# Substitutions in a nanobody against an anti-sigma factor antagonist

The target is an anti-sigma factor antagonist from Bacillota.

Target sequence: MENKIEIIDEKEVVISPVGNIDFSNSQVLKKELLRFLEKGYQKFIIDFSEVESIDSSGLGKILLFHKRIKEKKGKLIIKNVKSNYIKNMFELIHLNKVIEIETELN

Starting nanobody, numbered sequentially rather than by an antibody scheme: QVQLVESGGGSVQAGGSLRLSCAASGQISRIIFVGWFRQAPGKEREGVAALLISADLTYYADSVKGRFTVSLDNAKNTVYLQMNSLKPEDTALYYCAASSRRSIRVLPPSDYEYWGQGTQVTVSA

Predicted complex (target, then binder):
Amino acid sequence: MENKIEIIDEKEVVISPVGNIDFSNSQVLKKELLRFLEKGYQKFIIDFSEVESIDSSGLGKILLFHKRIKEKKGKLIIKNVKSNYIKNMFELIHLNKVIEIETELN
Amino acid sequence: QVQLVESGGGSVQAGGSLRLSCAASGQISRIIFVGWFRQAPGKEREGVAALLISADLTYYADSVKGRFTVSLDNAKNTVYLQMNSLKPEDTALYYCAASSRRSIRVLPPSDYEYWGQGTQVTVSA
């Protein structure tokens, strides 16, 4: 399933995965994120509104990308986490201390 | 107004190659996504390959990965689809499409605004 791509401007992009972020799906997400970074994008939003689950492979790729964008003084934001499973996992591992997570009451 | 004109279709034996071209004209400066779609008899139109122009990011349907390559010649405003190792299952009417929308899913056809007339590709066993 292809991710939804939203181009905000020449430096900002929103990528919206769907369903489960597993090994295969996260390879696509990693490729997209790295290519936008290569092209000079500096602000990245991953919209989790349609994400139901994420495994260690998916999380690892997001953390790896965060390291790379931090080296280039860019910013990565996770938004709209709806899944209680993901909310609980992110809270348990204190992901918000590493990556900015925007929470919205819906 | 954007016009898209496909060319390069034809008949070829399985294992062969074809290159499709899509010449774009009109108000093309706002085009963000371009793609190739196909429709076989009795089937729905499906995405084959697409390109996000600004990032040079390519997308392919699983059925064509490793065999098809999409590319863009900015100087000629022309999108190409190189089709190698063709199979009878690739027989279809092939369409070029473009979108000026900033937010789409890249392979489904629903967000593409501008369409060519199509060019027939026939692959015989």

All structures and binding effects here are computed, and would need experiments to confirm them.

## Ser54Gly + Tyr59Ala

In the nanobody's CDR2, Ser54 only grazes target Lys39 and Tyr41, while Tyr59 lies against target Glu32 and hydrogen-bonds to it. With glycine and alanine in their places, predicted engagement fades sharply. No reliable bound arrangement emerges. Losing the tyrosine's contacts is a plausible cause, though glycine may also loosen the loop.

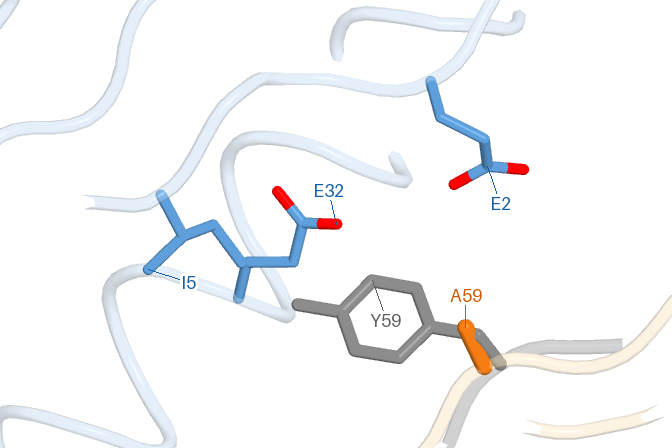
Tyr59Ala, with the old side chain in gray, the new one in orange, and target Glu2, Ile5 and Glu32 in blue. Only one of the repeated predictions is pictured each time, with dashes for its possible hydrogen bonds; the text counts only contacts that most of the models share.

## Leu52Trp + Ile104Leu

Leu52 in CDR2 rests on target Phe36, and Ile104 in CDR3 pairs its backbone with that of target Ile5. Changing them to tryptophan and leucine brings a steep decline in predicted binding. The complex is too uncertain to read. Tryptophan may be too bulky beside the target helix, but either substitution could be responsible.

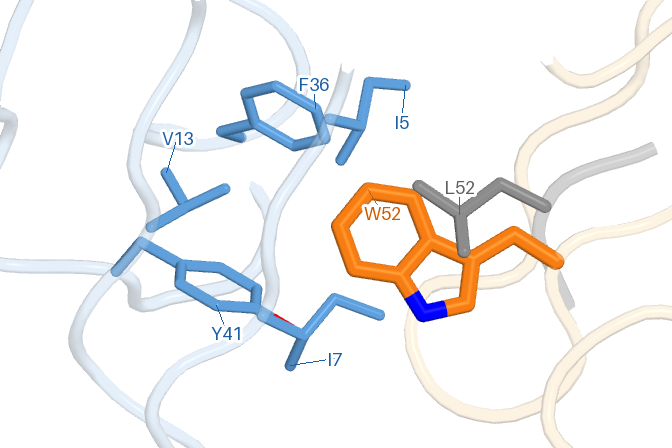
Leu52Trp near target Ile5, Ile7, Phe36 and Tyr41.

## Phe33Met + Tyr59Leu

This mutant replaces two aromatics: Phe33 in CDR1, which touches target Ile5, and Tyr59, the partner of target Glu32. The modelled interface is much less stable, with no convincing placement of the nanobody. Leucine, like alanine, cannot supply the tyrosine's hydrogen bond, although neither mutant isolates that loss.

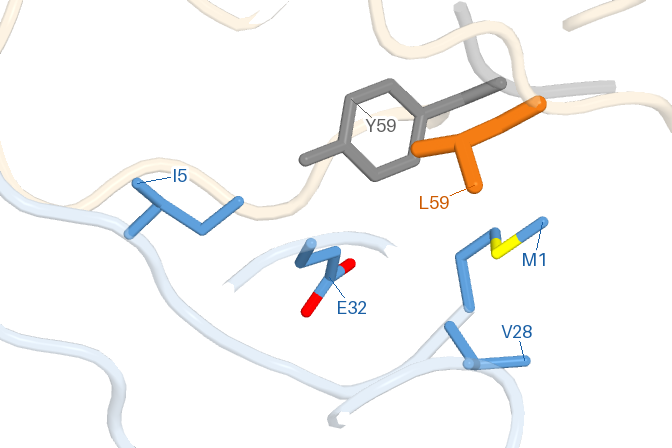
Tyr59Leu near target Ile5, Val28 and Glu32.

## Ser103Asn + Leu107Ile

In CDR3, Ser103 sits against target Glu6 and Leu107 against target Glu2. If they become asparagine and isoleucine, the current lead, still the starting nanobody, is predicted to be by far the better binder. Both changes look mild, and there is no trustworthy structure to explain the result.

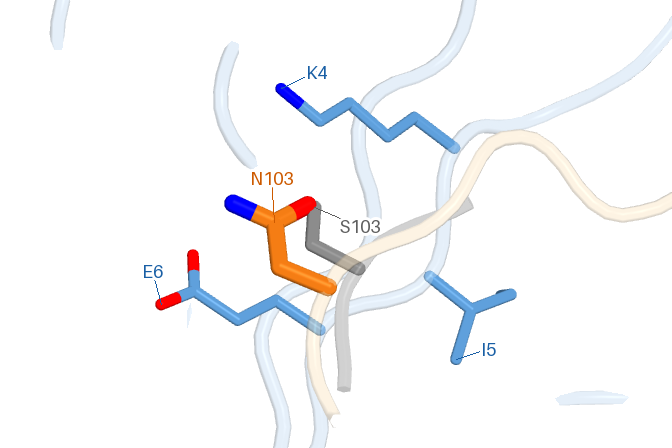
Ser103Asn beside target Lys4, Ile5 and Glu6.

## Arg102Val

The nanobody's Arg102 pairs backbone to backbone with target Ile7 and also hydrogen-bonds to that backbone through its side chain. Valine decreases the predicted affinity. The main-chain pairing survives, but the side-chain bond is gone, which may account for the drop.

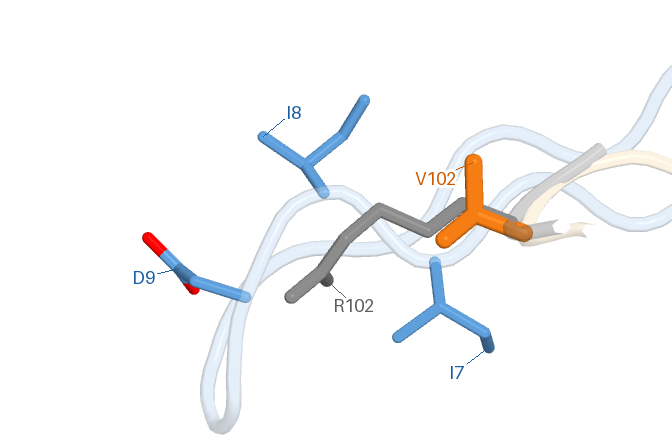
Arg102Val beside target Ile7, Ile8 and Asp9.

## Ser103Val + Ile104Trp

These CDR3 neighbours run along a target strand, Ser103 touching its Glu6 and Ile104 bonding to the backbone of its Ile5. With valine and tryptophan, the nanobody is expected to bind far worse. It finds no dependable docking position. The large indole might disturb the strand pairing, but its effect cannot be separated from the valine's.

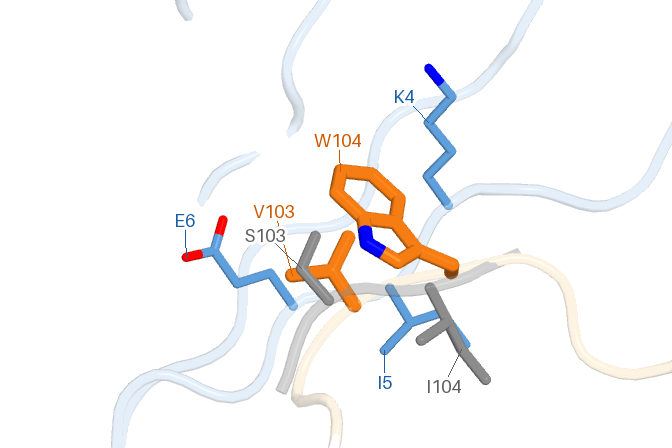
Ser103Val + Ile104Trp beside target Lys4, Ile5 and Glu6.

## Leu107Tyr

Tyrosine replaces the CDR3 leucine that leans on target Glu2. Predicted engagement remains about steady, and the current lead stays. The ring keeps that contact, and nanobody Arg105 also settles against target Glu2. In CDR2, Ala55 gains a backbone hydrogen bond and Asp56 a salt bridge, both to target Arg35, without evident benefit.

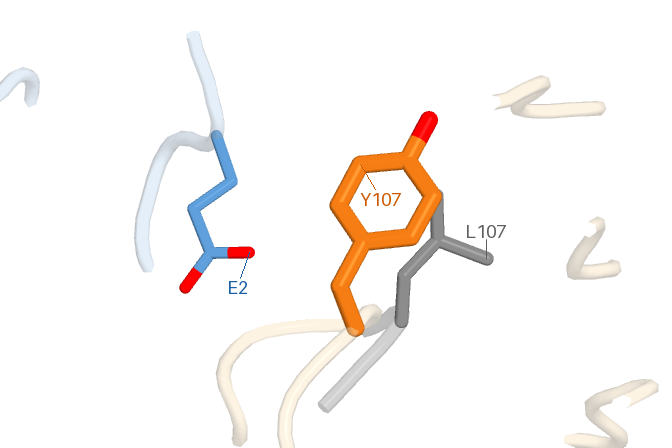
Leu107Tyr beside target Glu2.

## Ser103Asp

Aspartate replaces the serine lying against target Glu6, and the interface is predicted to be much less stable. The new side chain touches target Lys4 and Glu6 and forms a salt bridge with the lysine. Nanobody Pro108 reaches target Glu2, while Phe33 in CDR1 loses target Ile5. Placing a carboxylate next to a glutamate probably costs more than the salt bridge returns.

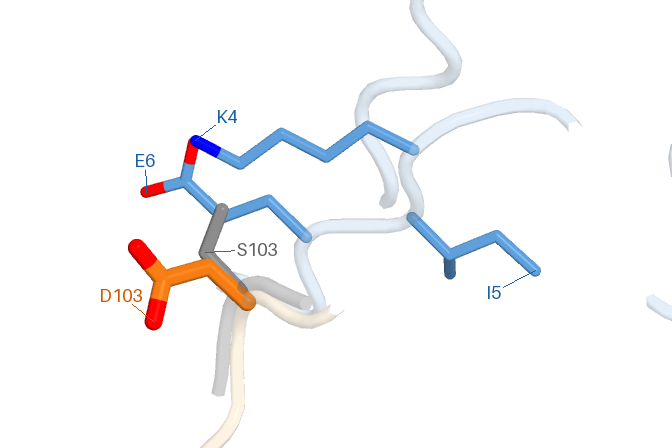
Ser103Asp beside target Lys4, Ile5 and Glu6.

## Phe33Trp + Arg105Gly

Nanobody Phe33 touches target Ile5, while Arg105 in CDR3 bonds to the target's Glu2 backbone, lies along its Lys4 and forms a salt bridge with its Glu50. Substituting tryptophan and glycine leaves the current lead the better predicted binder.

Tryptophan keeps the phenylalanine's contact, but glycine only brushes the target's N-terminal residues, making the missing arginine the likelier cause. CDR2 also shifts: among other changes, its Leu57 trades target Lys31 and Glu32 for Lys39, and its Ala55 leaves target Phe36.

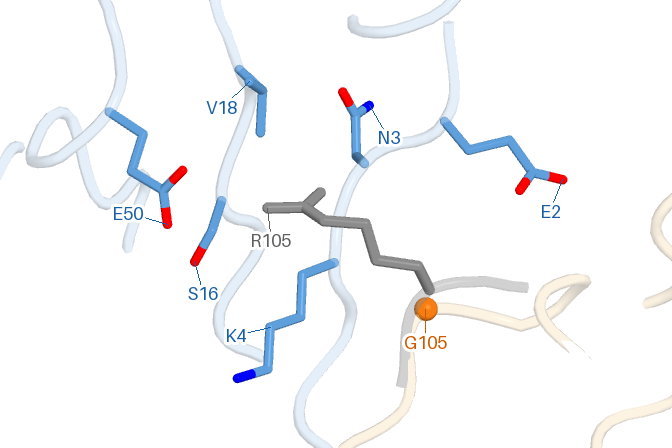
Arg105Gly near target Glu2, Asn3, Lys4 and Glu50.

## Ser103Thr

Threonine adds a methyl group to the serine beside target Glu6 and leaves predicted affinity essentially unaltered, so it is not kept. It touches target Lys4 as well as Glu6. Nanobody Phe33 moves from target Ile5 to Ile7, and CDR2 contacts drift toward target Lys39. A small, neutral hydroxyl side chain seems to suit position 103, since the mutants carrying asparagine, valine or aspartate all fare poorly, though only aspartate appears alone.

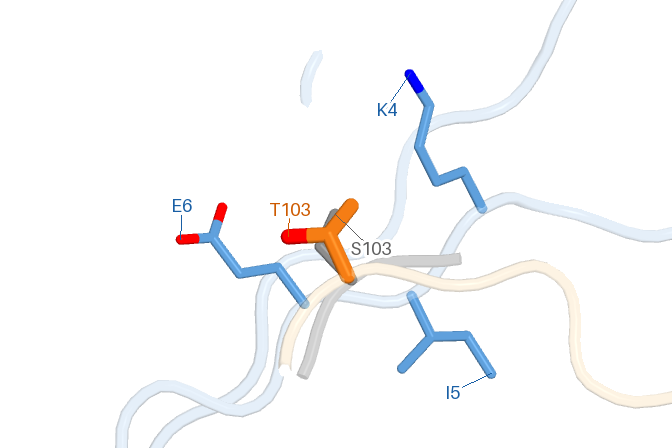
Ser103Thr beside target Lys4, Ile5 and Glu6.

## Ser54Ile + Ala55Thr

In CDR2, Ser54 hardly reaches target Lys39 and Tyr41, and Ala55 rests on target Phe36. With isoleucine and threonine, the nanobody is predicted to bind better, and this mutant becomes the current lead.

Ile54 now meets target Ile7 and Tyr41. Thr55 lies against target Arg35 and Phe36, with a backbone hydrogen bond to the arginine, while nanobody Arg102 loses its side-chain bond to target Ile7. The larger pair probably covers this mostly hydrophobic patch more fully, though neither substitution can take the credit alone.

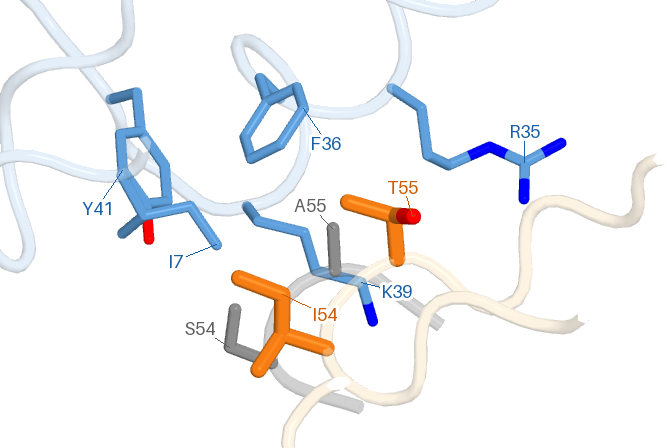
Ser54Ile + Ala55Thr among target Ile7, Arg35, Phe36, Lys39 and Tyr41.

## Leu107Lys

Lysine puts a positive charge where Leu107 touches target Glu2. Modelled engagement holds roughly steady, so leucine stays. The lysine keeps the contact without forming a salt bridge, while in CDR2 Thr55 touches target Lys39 and Asp56 pairs with its charge. Leucine, tyrosine and lysine all serve at position 107, suggesting a tolerant site.

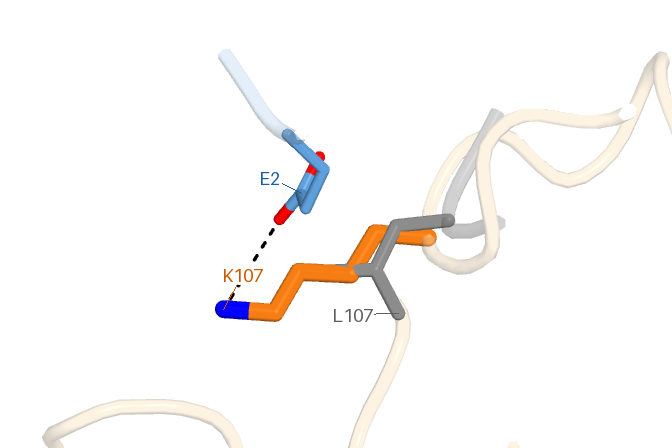
Leu107Lys beside target Glu2.

## Leu57Trp + Arg105Pro

Nanobody Leu57 lies across Lys31, Glu32 and Arg35 of the target helix. Arg105 in CDR3 touches target Met1 and Lys4 and retains its bonds to target Glu2 and Glu50. Tryptophan and proline bring a large decline in computed binding, with no credible complex to inspect. Tryptophan may crowd the helix, while proline both removes the arginine's interactions and constrains the backbone next to the paired strand.

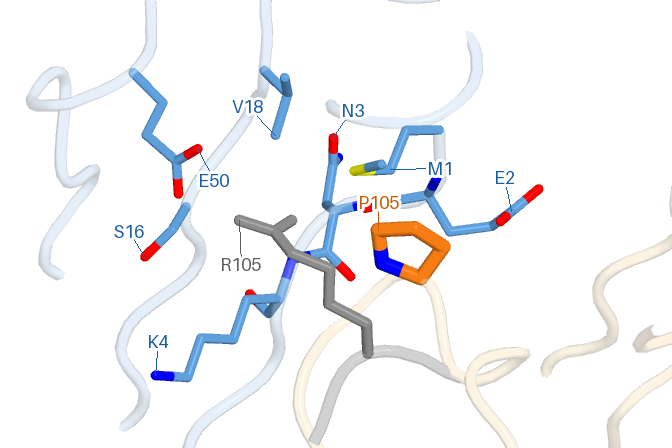
Arg105Pro, overlaid on the current lead's pose, near target Met1, Glu2, Lys4 and Glu50.

## Asp111Glu + Glu113Asp

Neither of these CDR3 acids has a persistent target contact, and the swap lengthens one and shortens the other without changing charge. The interface is predicted to be more stable, and both substitutions join the current lead. The new residues make no lasting contact either, so contacts do not explain the gain. An effect on loop conformation is possible.

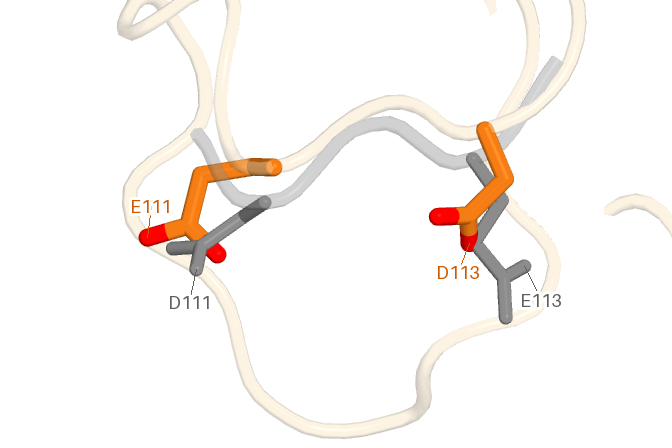
Asp111Glu + Glu113Asp, with no target residue close enough to draw.

## Ile54Trp + Thr55Ala

In the current lead's model, Ile54 only skims target Lys39 and Tyr41, while Thr55 still engages target Arg35 and Phe36. If tryptophan goes in at 54 and alanine returns at 55, the current lead remains the better predicted binder. Trp54 reaches target Ile7, but Ala55 keeps only target Phe36. Losing the packing and hydrogen bond at target Arg35 may be the cause, as may the indole's bulk.

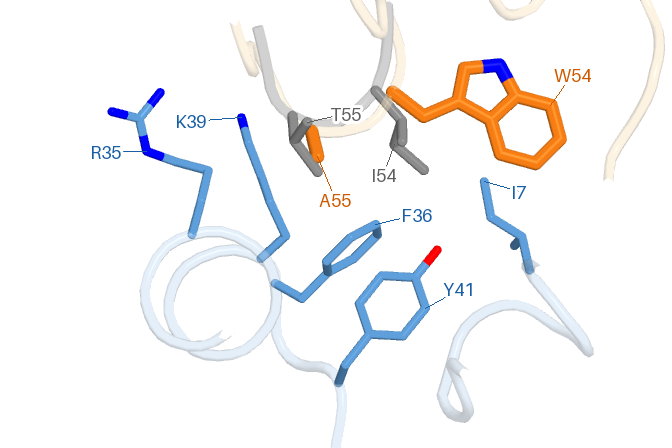
Ile54Trp + Thr55Ala among target Ile7, Arg35, Phe36, Lys39 and Tyr41.

## Ile104Phe

Nanobody Ile104 holds target Ile5 through its backbone alone. Phenylalanine increases the predicted affinity and is carried into the current lead. The backbone pairing persists, the residue now lies against target Ile5 and Ile7, and nanobody Arg102 also closes onto the latter.

Alternate side chains on a strand point the same way, so these two isoleucines offer one hydrophobic surface, which a phenyl ring plausibly covers well. Leucine and tryptophan may fit it less well, but each came with a second substitution.

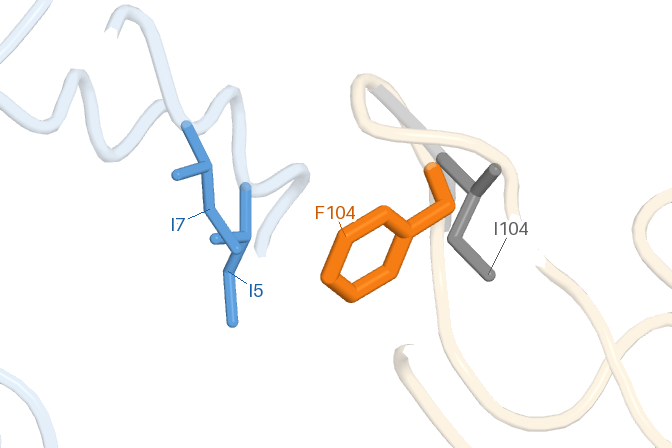
Ile104Phe beside target Ile5 and Ile7.

## Phe104Asn

A small polar amide replaces the ring resting on target Ile5 and Ile7. The nanobody is expected to bind far worse, and phenylalanine stays. Asn104 keeps the backbone bond but loses the packing against both isoleucines, and nanobody Arg102 loses its side-chain bond to target Ile7. This suggests that the position needs hydrophobic bulk as well as strand pairing.

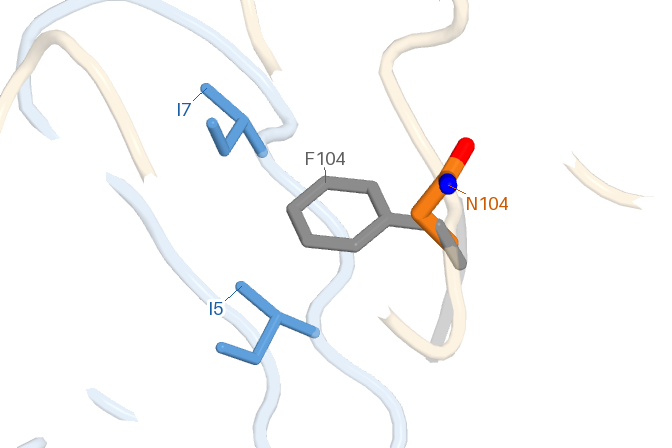
Phe104Asn beside target Ile5 and Ile7.

## Ser54Ile + Ala55Thr + Ile104Phe + Asp111Glu + Glu113Asp

The best design overall carries these five substitutions. It is predicted to bind far better than the starting nanobody, and its interface is modelled with confidence.

Final sequence: QVQLVESGGGSVQAGGSLRLSCAASGQISRIIFVGWFRQAPGKEREGVAALLIITDLTYYADSVKGRFTVSLDNAKNTVYLQMNSLKPEDTALYYCAASSRRSFRVLPPSEYDYWGQGTQVTVSA

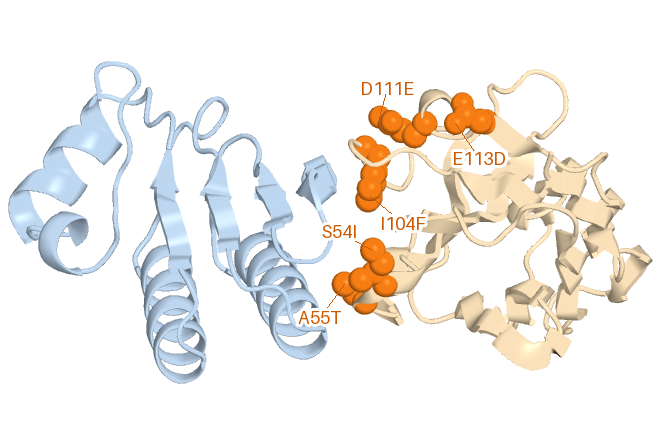
The final complex, with the target in pale blue, the nanobody in pale orange and the substituted side chains as orange spheres.

The predictions favor a binder that grips both the target's N-terminal strand and the nearby helix. Along the strand, CDR3 positions 102 and 104 pair with the backbones of target Ile7 and Ile5. Single substitutions support arginine at 102 for its extra hydrogen bond, serine or threonine at 103, and phenylalanine at 104 to cover the target's isoleucines. The long Arg105 side chain lies over target Met1, Glu2 and Lys4, while nanobody position 107 accepts varied chemistry.

On the helix side, the evidence comes from paired substitutions and is less certain. The models favor medium-sized aliphatic residues in CDR2, with Leu52 on target Phe36, Ile54 on target Phe36 and Tyr41, and Leu57 across target Lys31, Glu32 and Arg35. Polar links complete this surface: Thr55 to target Arg35, Asp56 to target Lys39 and Tyr59 to target Glu32. The nanobody's Glu111 and Asp113 are favored as a pair, for no visible reason.

The predictions argue most directly against valine at 102, aspartate at 103 and asparagine at 104. More tentatively, they discourage removing the nanobody's Tyr59 or Arg105, or introducing tryptophan at the interface, since every mutant that does so is predicted to bind worse.